Mutations in a nanobody designed against an Eikenella protein

The target was the surface-adhesin protein E-like domain-containing protein from Eikenella, possibly a single domain of it.

Target sequence: MKKVLLGVLLVLAGMTANAERMDDRWVLIGNTTEGGGVIYYDSQTITNNTVWFKIRYTSRNLPHIRTGQKFNESIAQFAISCPTRQMAEVSRVFYLRGRTIASGSSQYLKYDPITPDTIGEIAYRVVCQETERQYF

Starting nanobody, numbered sequentially: EVQLVESGGGLVQAGGSLRLFCAASGFTVGDYYMAWLRQAPGKRREWVALIEDDGFIIYADSVKDRFTISRDNAKNTVSLQMNSLKPEDTAIYFCARVIGYRYTLWGQGTQVTVSS

Here is the predicted structure of the unmutated complex.
Amino acid sequence: MKKVLLGVLLVLAGMTANAERMDDRWVLIGNTTEGGGVIYYDSQTITNNTVWFKIRYTSRNLPHIRTGQKFNESIAQFAISCPTRQMAEVSRVFYLRGRTIASGSSQYLKYDPITPDTIGEIAYRVVCQETERQYF
Amino acid sequence: EVQLVESGGGLVQAGGSLRLFCAASGFTVGDYYMAWLRQAPGKRREWVALIEDDGFIIYADSVKDRFTISRDNAKNTVSLQMNSLKPEDTAIYFCARVIGYRYTLWGQGTQVTVSS
């Protein structure tokens, strides 16, 4: 019993440490168009043509999920098709002050063209630059 | 006339499963965001799952990995598969249509009771 509890505590401690380090790896890239949100990407988990974005809101008027719940942070995963310059939303997690309140995922990926001068173009450059480097 | 009718509720023991159905008439469920909500005794109605018209699905954290929302466009229905049920899942469950940021149509609800 004590050995099993010790193993569980060690796992929980590891999870706490990872959560704090995730904030250190987030690269600031801009603000939301209407303001109130700050946008980051995760520099350490770009794999399989995917990238994670974080939007954090500190304003008094927090955004709502369409279902009415307020959130102050969302983290979304996008898949990038480099040959076609398209992207799809894979998943999203919504937080309110550190608590997960909702999460979603695509039932099937819907790729749409990446519009210039958007978060999607930044995602494209970040993901597809390693592919272009490969051709060098 | 537009209408939503829920069914499939009942009494189930903790750890059990139920599948709820929402039949729509007067509109096509695949053209809208559709949601399941629930209201426990003495509590406000709370959202549990949403399916968007393009198939993106969002769950409240309290039901993630236990509940599965799905849509059948041929039957014009939305379903909620509820697994690993807990007593705190006891509530009246409602199907709703979402337009913009508003619930624009509700069903009458179906009772789910989870005994310990």
């Amino acid at each position: 019993m004590k050995k099993v509890l010790l193993g569980v505590l060690l796992v929980l401690a590891g999870m706490t440490a990872n959560a704090e380090r995730m904030d250190d790896r987030w690269v600031l890239i801009g603000n939301t168009t209407e303001g109130g949100g700050v946008i980051y990407y995760d520099s350490q988990t770009i794999t399989n043509n995917t990238v994670w974005f974080k939007i954090r809101y500190t304003s008094r008027n927090l955004p709502h999920i369409r279902t009415g719940q307020k959130f102050n942070e969302s983290i979304a995963q996008f898949a990038i098709s480099c040959p076609t310059r398209q992207m799809a939303e894979v998943s999203r997690v919504f937080y309110l002050r550190g608590r997960t309140i909702a999460s979603g995922s695509s039932q099937y990926l819907k790729y749409d063209p990446i519009t210039p001068d958007t978060i999607g173009e930044i995602a494209y450059r970040v993901v597809c630059q390693e592919t272009e480097r490969q051709y060098f | 006339e537009v209408q939503l009718v829920e069914s499939g509720g009942g009494l189930v023991q903790a750890g059990g499963s139920l599948r709820l159905f929402c039949a729509a008439s007067g509109f096509t469920v695949g053209d809208y965001y559709m949601a399941w909500l629930r209201q426990a005794p003495g509590k406000r109605r709370e959202w549990v799952a949403l399916i968007e018209d393009d198939g993106f699905i969002i769950y409240a954290d309290s039901v993630k990995d236990r509940f599965t929302i799905s849509r059948d466009n041929a039957k014009n229905t939305v379903s909620l598969q509820m697994n690993s049920l807990k007593p705190e899942d006891t509530a009246i469950y409602f199907c709703a249509r979402v337009i913009g940021y508003r619930y624009t149509l509700w069903g009458q609800g179906t009772q789910v009771t989870v005994s310990s």

All structures and binding effects described here were predicted by computation rather than measured.

The first mutant, F56L in CDR2, was predicted to diminish binding greatly relative to the starting design, which remained the incumbent. Binder Phe56 had rested against target Glu89, Ser91, Gly104, Ser105 and Ser106, whereas the leucine mutant could not be placed reliably on the target. Leucine is also hydrophobic, so the broad, flat ring was probably what suited this patch.

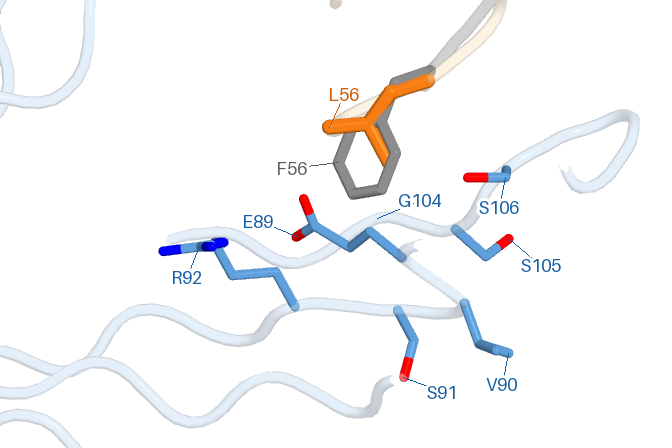
F56L near target Glu89, Ser91 and Gly104 to Ser106, with the old side chain gray, the new one orange and target residues blue. Throughout, dashed lines are the polar contacts of just the one model drawn; the discussion ignores those that don't recur across predictions.

D54T left predicted affinity essentially unchanged and was not kept. This CDR2 aspartate had only grazed target Tyr108, and threonine grazed Lys110 instead. Neither appeared to contribute much.

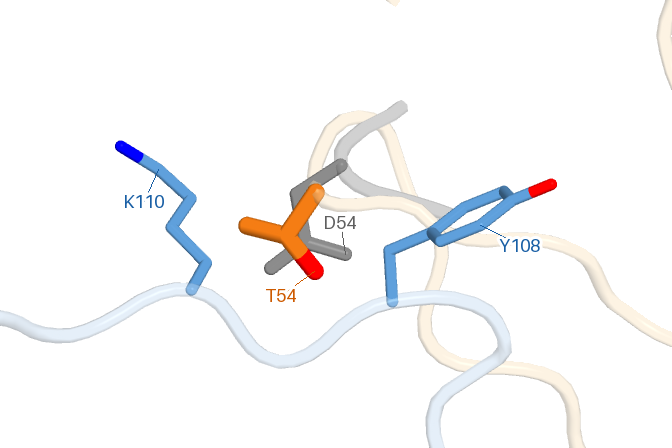
D54T beside target Tyr108 and Lys110.

Y33D, in CDR1, was predicted to boost binding and became the incumbent. Tyrosine had lain against target Arg66, while aspartate formed a salt bridge with it. Binder Glu52 gained a salt bridge to the same arginine, and binder Ile58 lost contact with target Phe94. Pairing the positive arginine with carboxylates plausibly outweighed the lost packing.

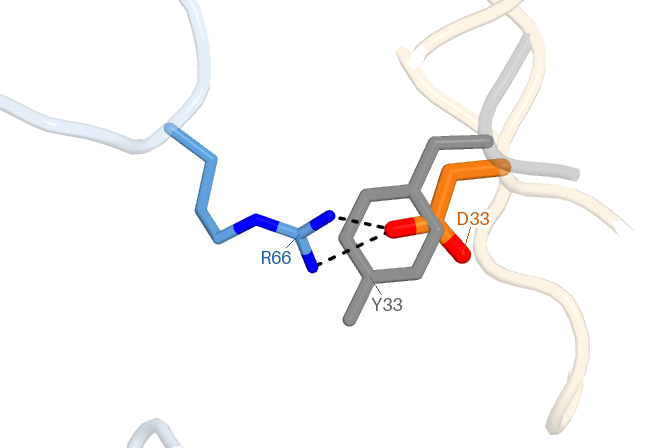
Y33D beside target Arg66.

Y59F scored level with the incumbent and was set aside. Both residues at this CDR2 position made a backbone-to-backbone hydrogen bond with target Ser103, which does not involve the hydroxyl that was removed.

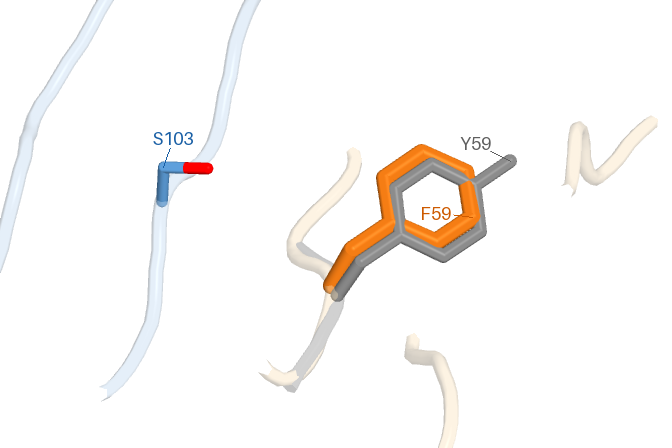
Y59F beside target Ser103.

F56T+I58L was far less likely to bind, by the model, and was discarded. Thr56 only brushed target Ser105 to Gln107, giving up the ring's extensive packing. Leu58 lay against target Phe94, Ala102 and Ser103 where isoleucine had met Gly104, and binder Asp33 and Asp53 gained salt bridges to target Lys3. Given F56L, loss of the ring was the likelier cause, although this mutant did not separate the two mutations.

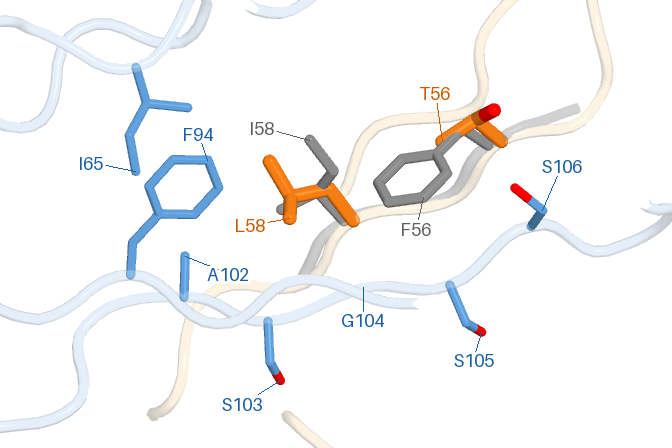
F56T+I58L with target Phe94 and Ala102 to Ser106.

With G55Y in CDR2, predicted affinity held steady, and the incumbent stayed. Tyrosine kept the glycine's backbone hydrogen bond to target Gln107 and added packing against Tyr108. Binder Ile58 regained target Phe94, while binder Leu50 lost target Thr67. There was apparently room for a ring here, but no net benefit.

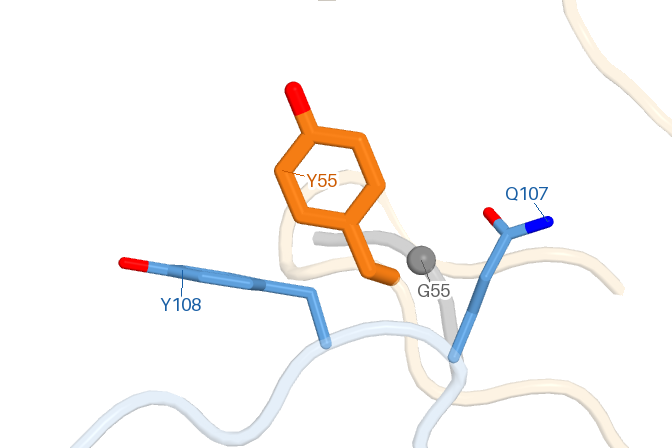
G55Y beside target Gln107 and Tyr108.

I51T+I99V was superior by the score and became the incumbent, joining Y33D. In CDR2, Ile51 had made marginal contact with target Gln107, and threonine made no consistent contact. In CDR3, neither residue at position 99 engaged the target steadily. The contacts did not explain the gain, and neither mutation could be credited alone.

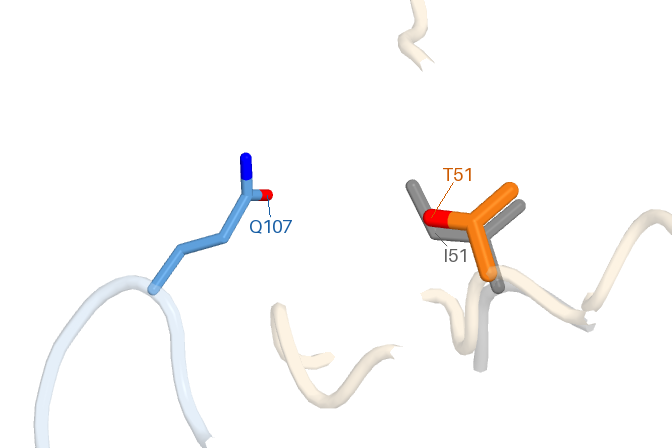
I51T beside target Gln107.

Predicted affinity fell with E52F, which was rejected. The CDR2 glutamate's salt bridge to target Arg66 gave way to packing against Arg66 and Lys3, and binder Tyr103 in CDR3 lost its hydrogen bond to the backbone of target Thr67. The bulky ring may have disturbed the fit against this target loop.

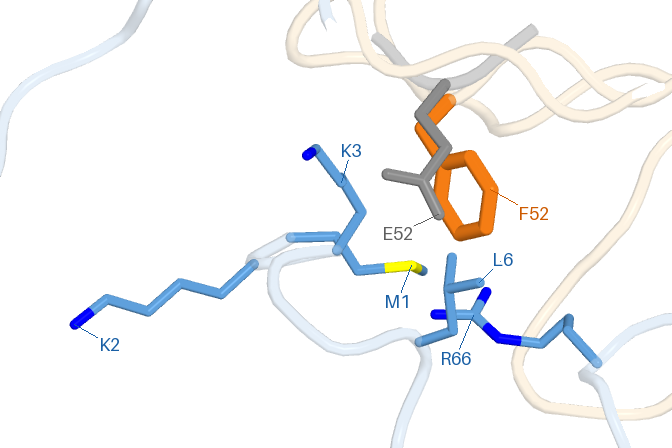
E52F with target Arg66 and residues including Lys2 and Lys3.

E52V scored about the same as the incumbent and did not replace it. Valine packed against target Arg66 in place of the salt bridge. Binder Leu50 also reached that arginine, while binder Gly100 lost its backbone hydrogen bond to it. The charge at position 52 thus seemed dispensable, perhaps because binder Asp33 also supplied one, which pointed to bulk as the trouble with phenylalanine.

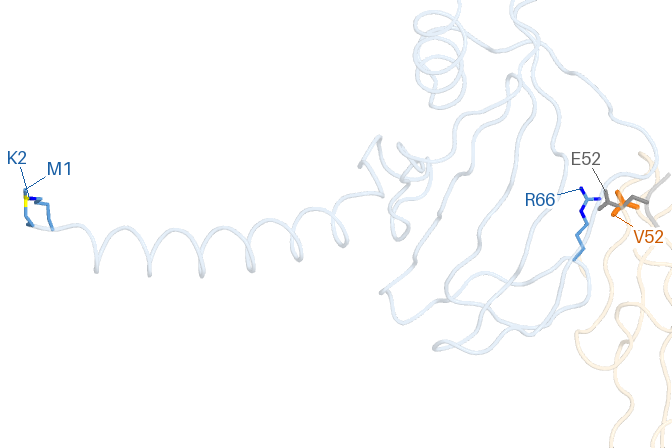
E52V with target Met1, Lys2 and Arg66.

D53N, in CDR2, had no appreciable effect on predicted binding and was dropped. Aspartate had been at the edge of contact with target Tyr108, and asparagine had no lasting partner, so this charge appeared to matter little.

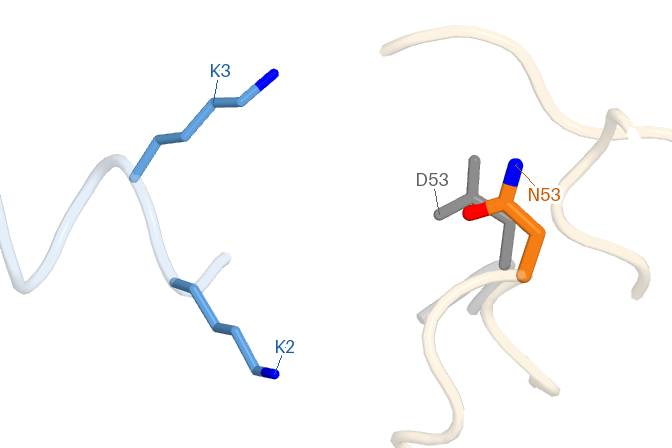
D53N near target Lys2 and Lys3.

F56N scored far below the incumbent and was discarded. The model found no dependable binding arrangement for it. A small polar amide presumably could not cover the surface that phenylalanine had spanned, from target Glu89 and Ser91 to Gly104, Ser105 and Ser106.

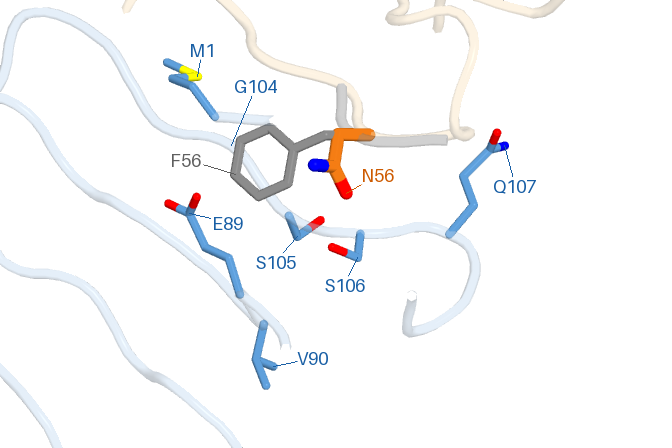
F56N laid onto the earlier design's pose, near target Glu89, Val90 and Gly104 to Gln107.

G100A, in CDR3, was about as likely to bind as the incumbent, by the model, and was not adopted. The glycine's backbone hydrogen bond to target Arg66 disappeared, leaving alanine without a steady contact, while binder Ile58 picked up target Phe94. As with E52V, that hydrogen bond seemed expendable.

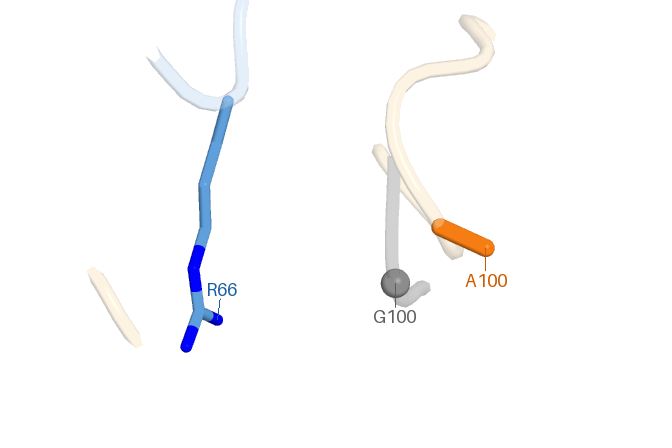
G100A beside target Arg66.

E52Y was predicted to diminish binding sharply and was rejected. Tyrosine packed against target Arg66 instead of forming a salt bridge, and the hydrogen bond from binder Tyr103 to the target Thr67 backbone was again lost. Both aromatic replacements broke this bond while valine spared it, suggesting that large rings here disturb the neighboring CDR3 contact. The contacts did not show why tyrosine fared worse than phenylalanine.

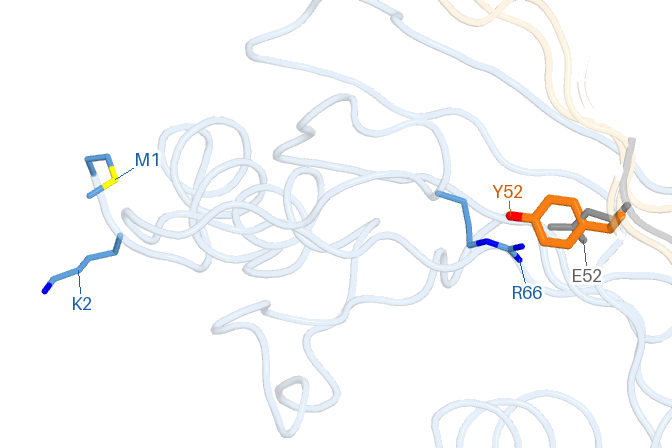
E52Y with target Met1, Lys2 and Arg66.

Predicted affinity rose with I58L alone, and the mutation was added to the incumbent. Isoleucine had packed only against target Gly104, whereas leucine met Phe94, Ala102 and Ser103. Branching farther from the backbone probably let it fit this largely nonpolar patch better. The result also strengthened the case that F56T had been responsible for the poor score of F56T+I58L.

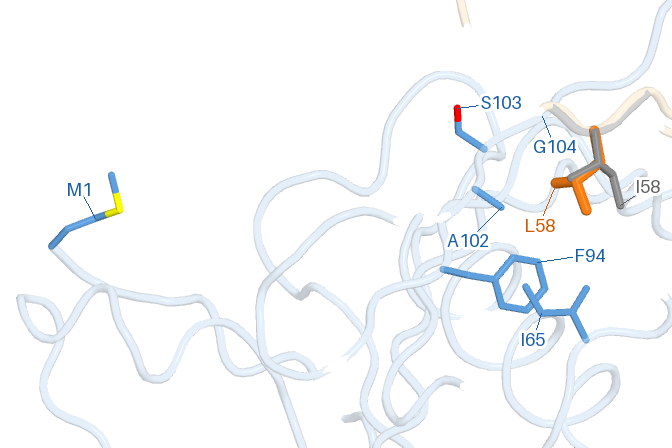
I58L with target Ile65, Phe94 and Ala102 to Gly104.

L50F+Y101I was markedly inferior by the score and was not retained. In CDR2, Leu50 had rested on target Thr67, but phenylalanine lay against Arg66. In CDR3, Tyr101 had packed against target Ile65 and Arg66, and isoleucine merely skimmed the arginine. Binder Tyr103 once more lost its hydrogen bond to target Thr67. Either mutation, or both, could have unsettled the contact with this loop.

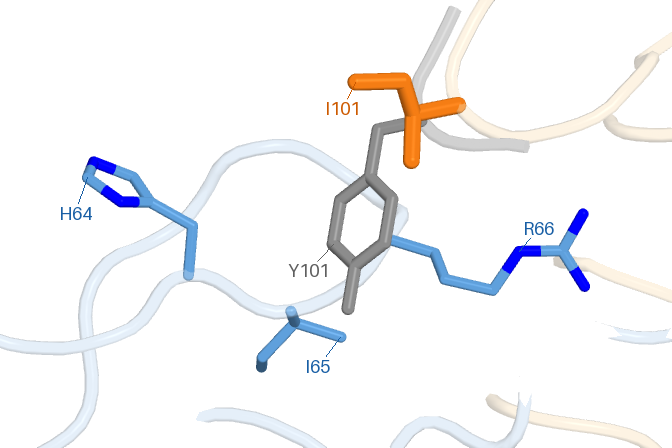
Y101I beside target His64, Ile65 and Arg66.

Y101P scored on a par with the incumbent, which stayed in place. Proline also gave up the tyrosine's packing and only skimmed target Arg66, while binder Leu50 gained contact with that arginine. The ring at position 101 therefore seemed unnecessary. This cast suspicion on L50F in the previous mutant, although L50F was not tested alone.

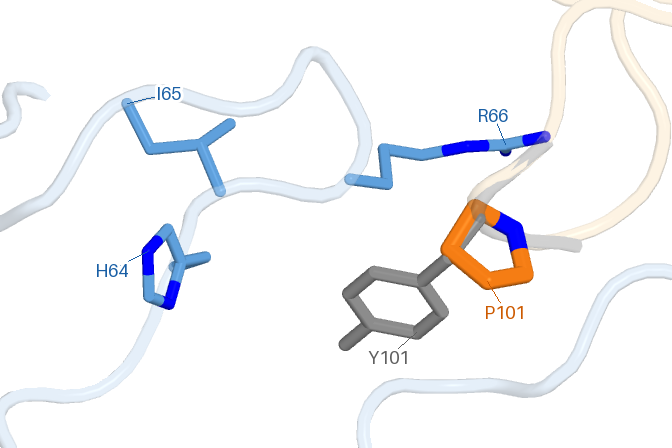
Y101P beside target His64, Ile65 and Arg66.

I57R, in CDR2, neither raised nor lowered predicted affinity noticeably and was not kept. Arginine preserved the backbone hydrogen bond to target Ser105 and the packing against Gln107, and added a hydrogen bond to Gln107. That bond may have been worth little because water competes for such polar groups.

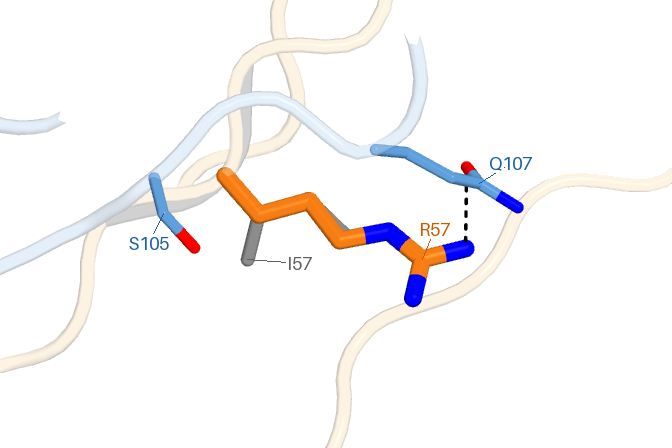
I57R beside target Ser105 and Gln107.

F56E was much less likely to bind, by the model, and left the incumbent unchanged. No reliable complex emerged. Glutamate removed the ring and would have brought a negative charge near target Glu89. Since uncharged replacements also scored very poorly, the missing ring was the simplest common explanation.

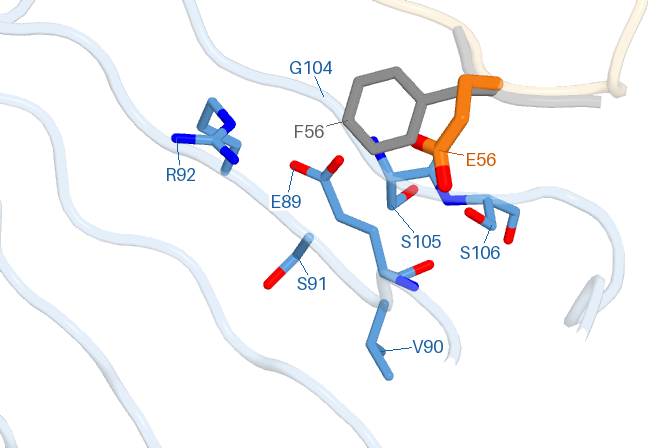
F56E laid onto the earlier design's pose, near target Glu89 to Arg92 and Gly104 to Ser106.

The best design overall carried Y33D+I51T+I58L+I99V. It scored far above the starting nanobody, and its interface was predicted with confidence.

Final nanobody: EVQLVESGGGLVQAGGSLRLFCAASGFTVGDYDMAWLRQAPGKRREWVALTEDDGFILYADSVKDRFTISRDNAKNTVSLQMNSLKPEDTAIYFCARVVGYRYTLWGQGTQVTVSS

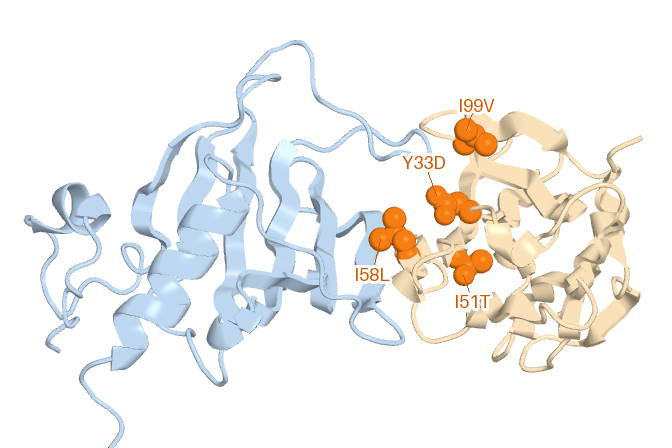
The whole final complex, with the target pale blue, the binder pale orange and side chains that differ from the start shown as orange spheres.

The predictions favored a binder that ran alongside the target's strand and the residues just beyond it. Binder Gly55, Ile57, Tyr59 and framework Asp61 made backbone hydrogen bonds to target Gln107, Ser105, Ser103 and Ile101, respectively, and the side-chain changes tried at 55, 57 and 59 were tolerated. The clearest side-chain preferences were phenylalanine at 56, covering target Glu89, Ser91 and Gly104 to Ser106, and leucine at 58, against target Phe94, Ala102 and Ser103.

At the target's Arg66 loop, the predictions favored aspartate at binder position 33 and a nonaromatic residue, glutamate or valine, at 52. Binder Leu50, Tyr103 and the unmutated framework Trp47 rested against target Thr67, and every mutant reported to lose Tyr103's hydrogen bond to it scored lower. Thr51 and Val99 were favored as a pair, while positions 53, 54, 100 and 101 accepted some change without benefit. The predictions argued against smaller or charged replacements for Phe56, aromatic rings at 52, and the combination L50F+Y101I.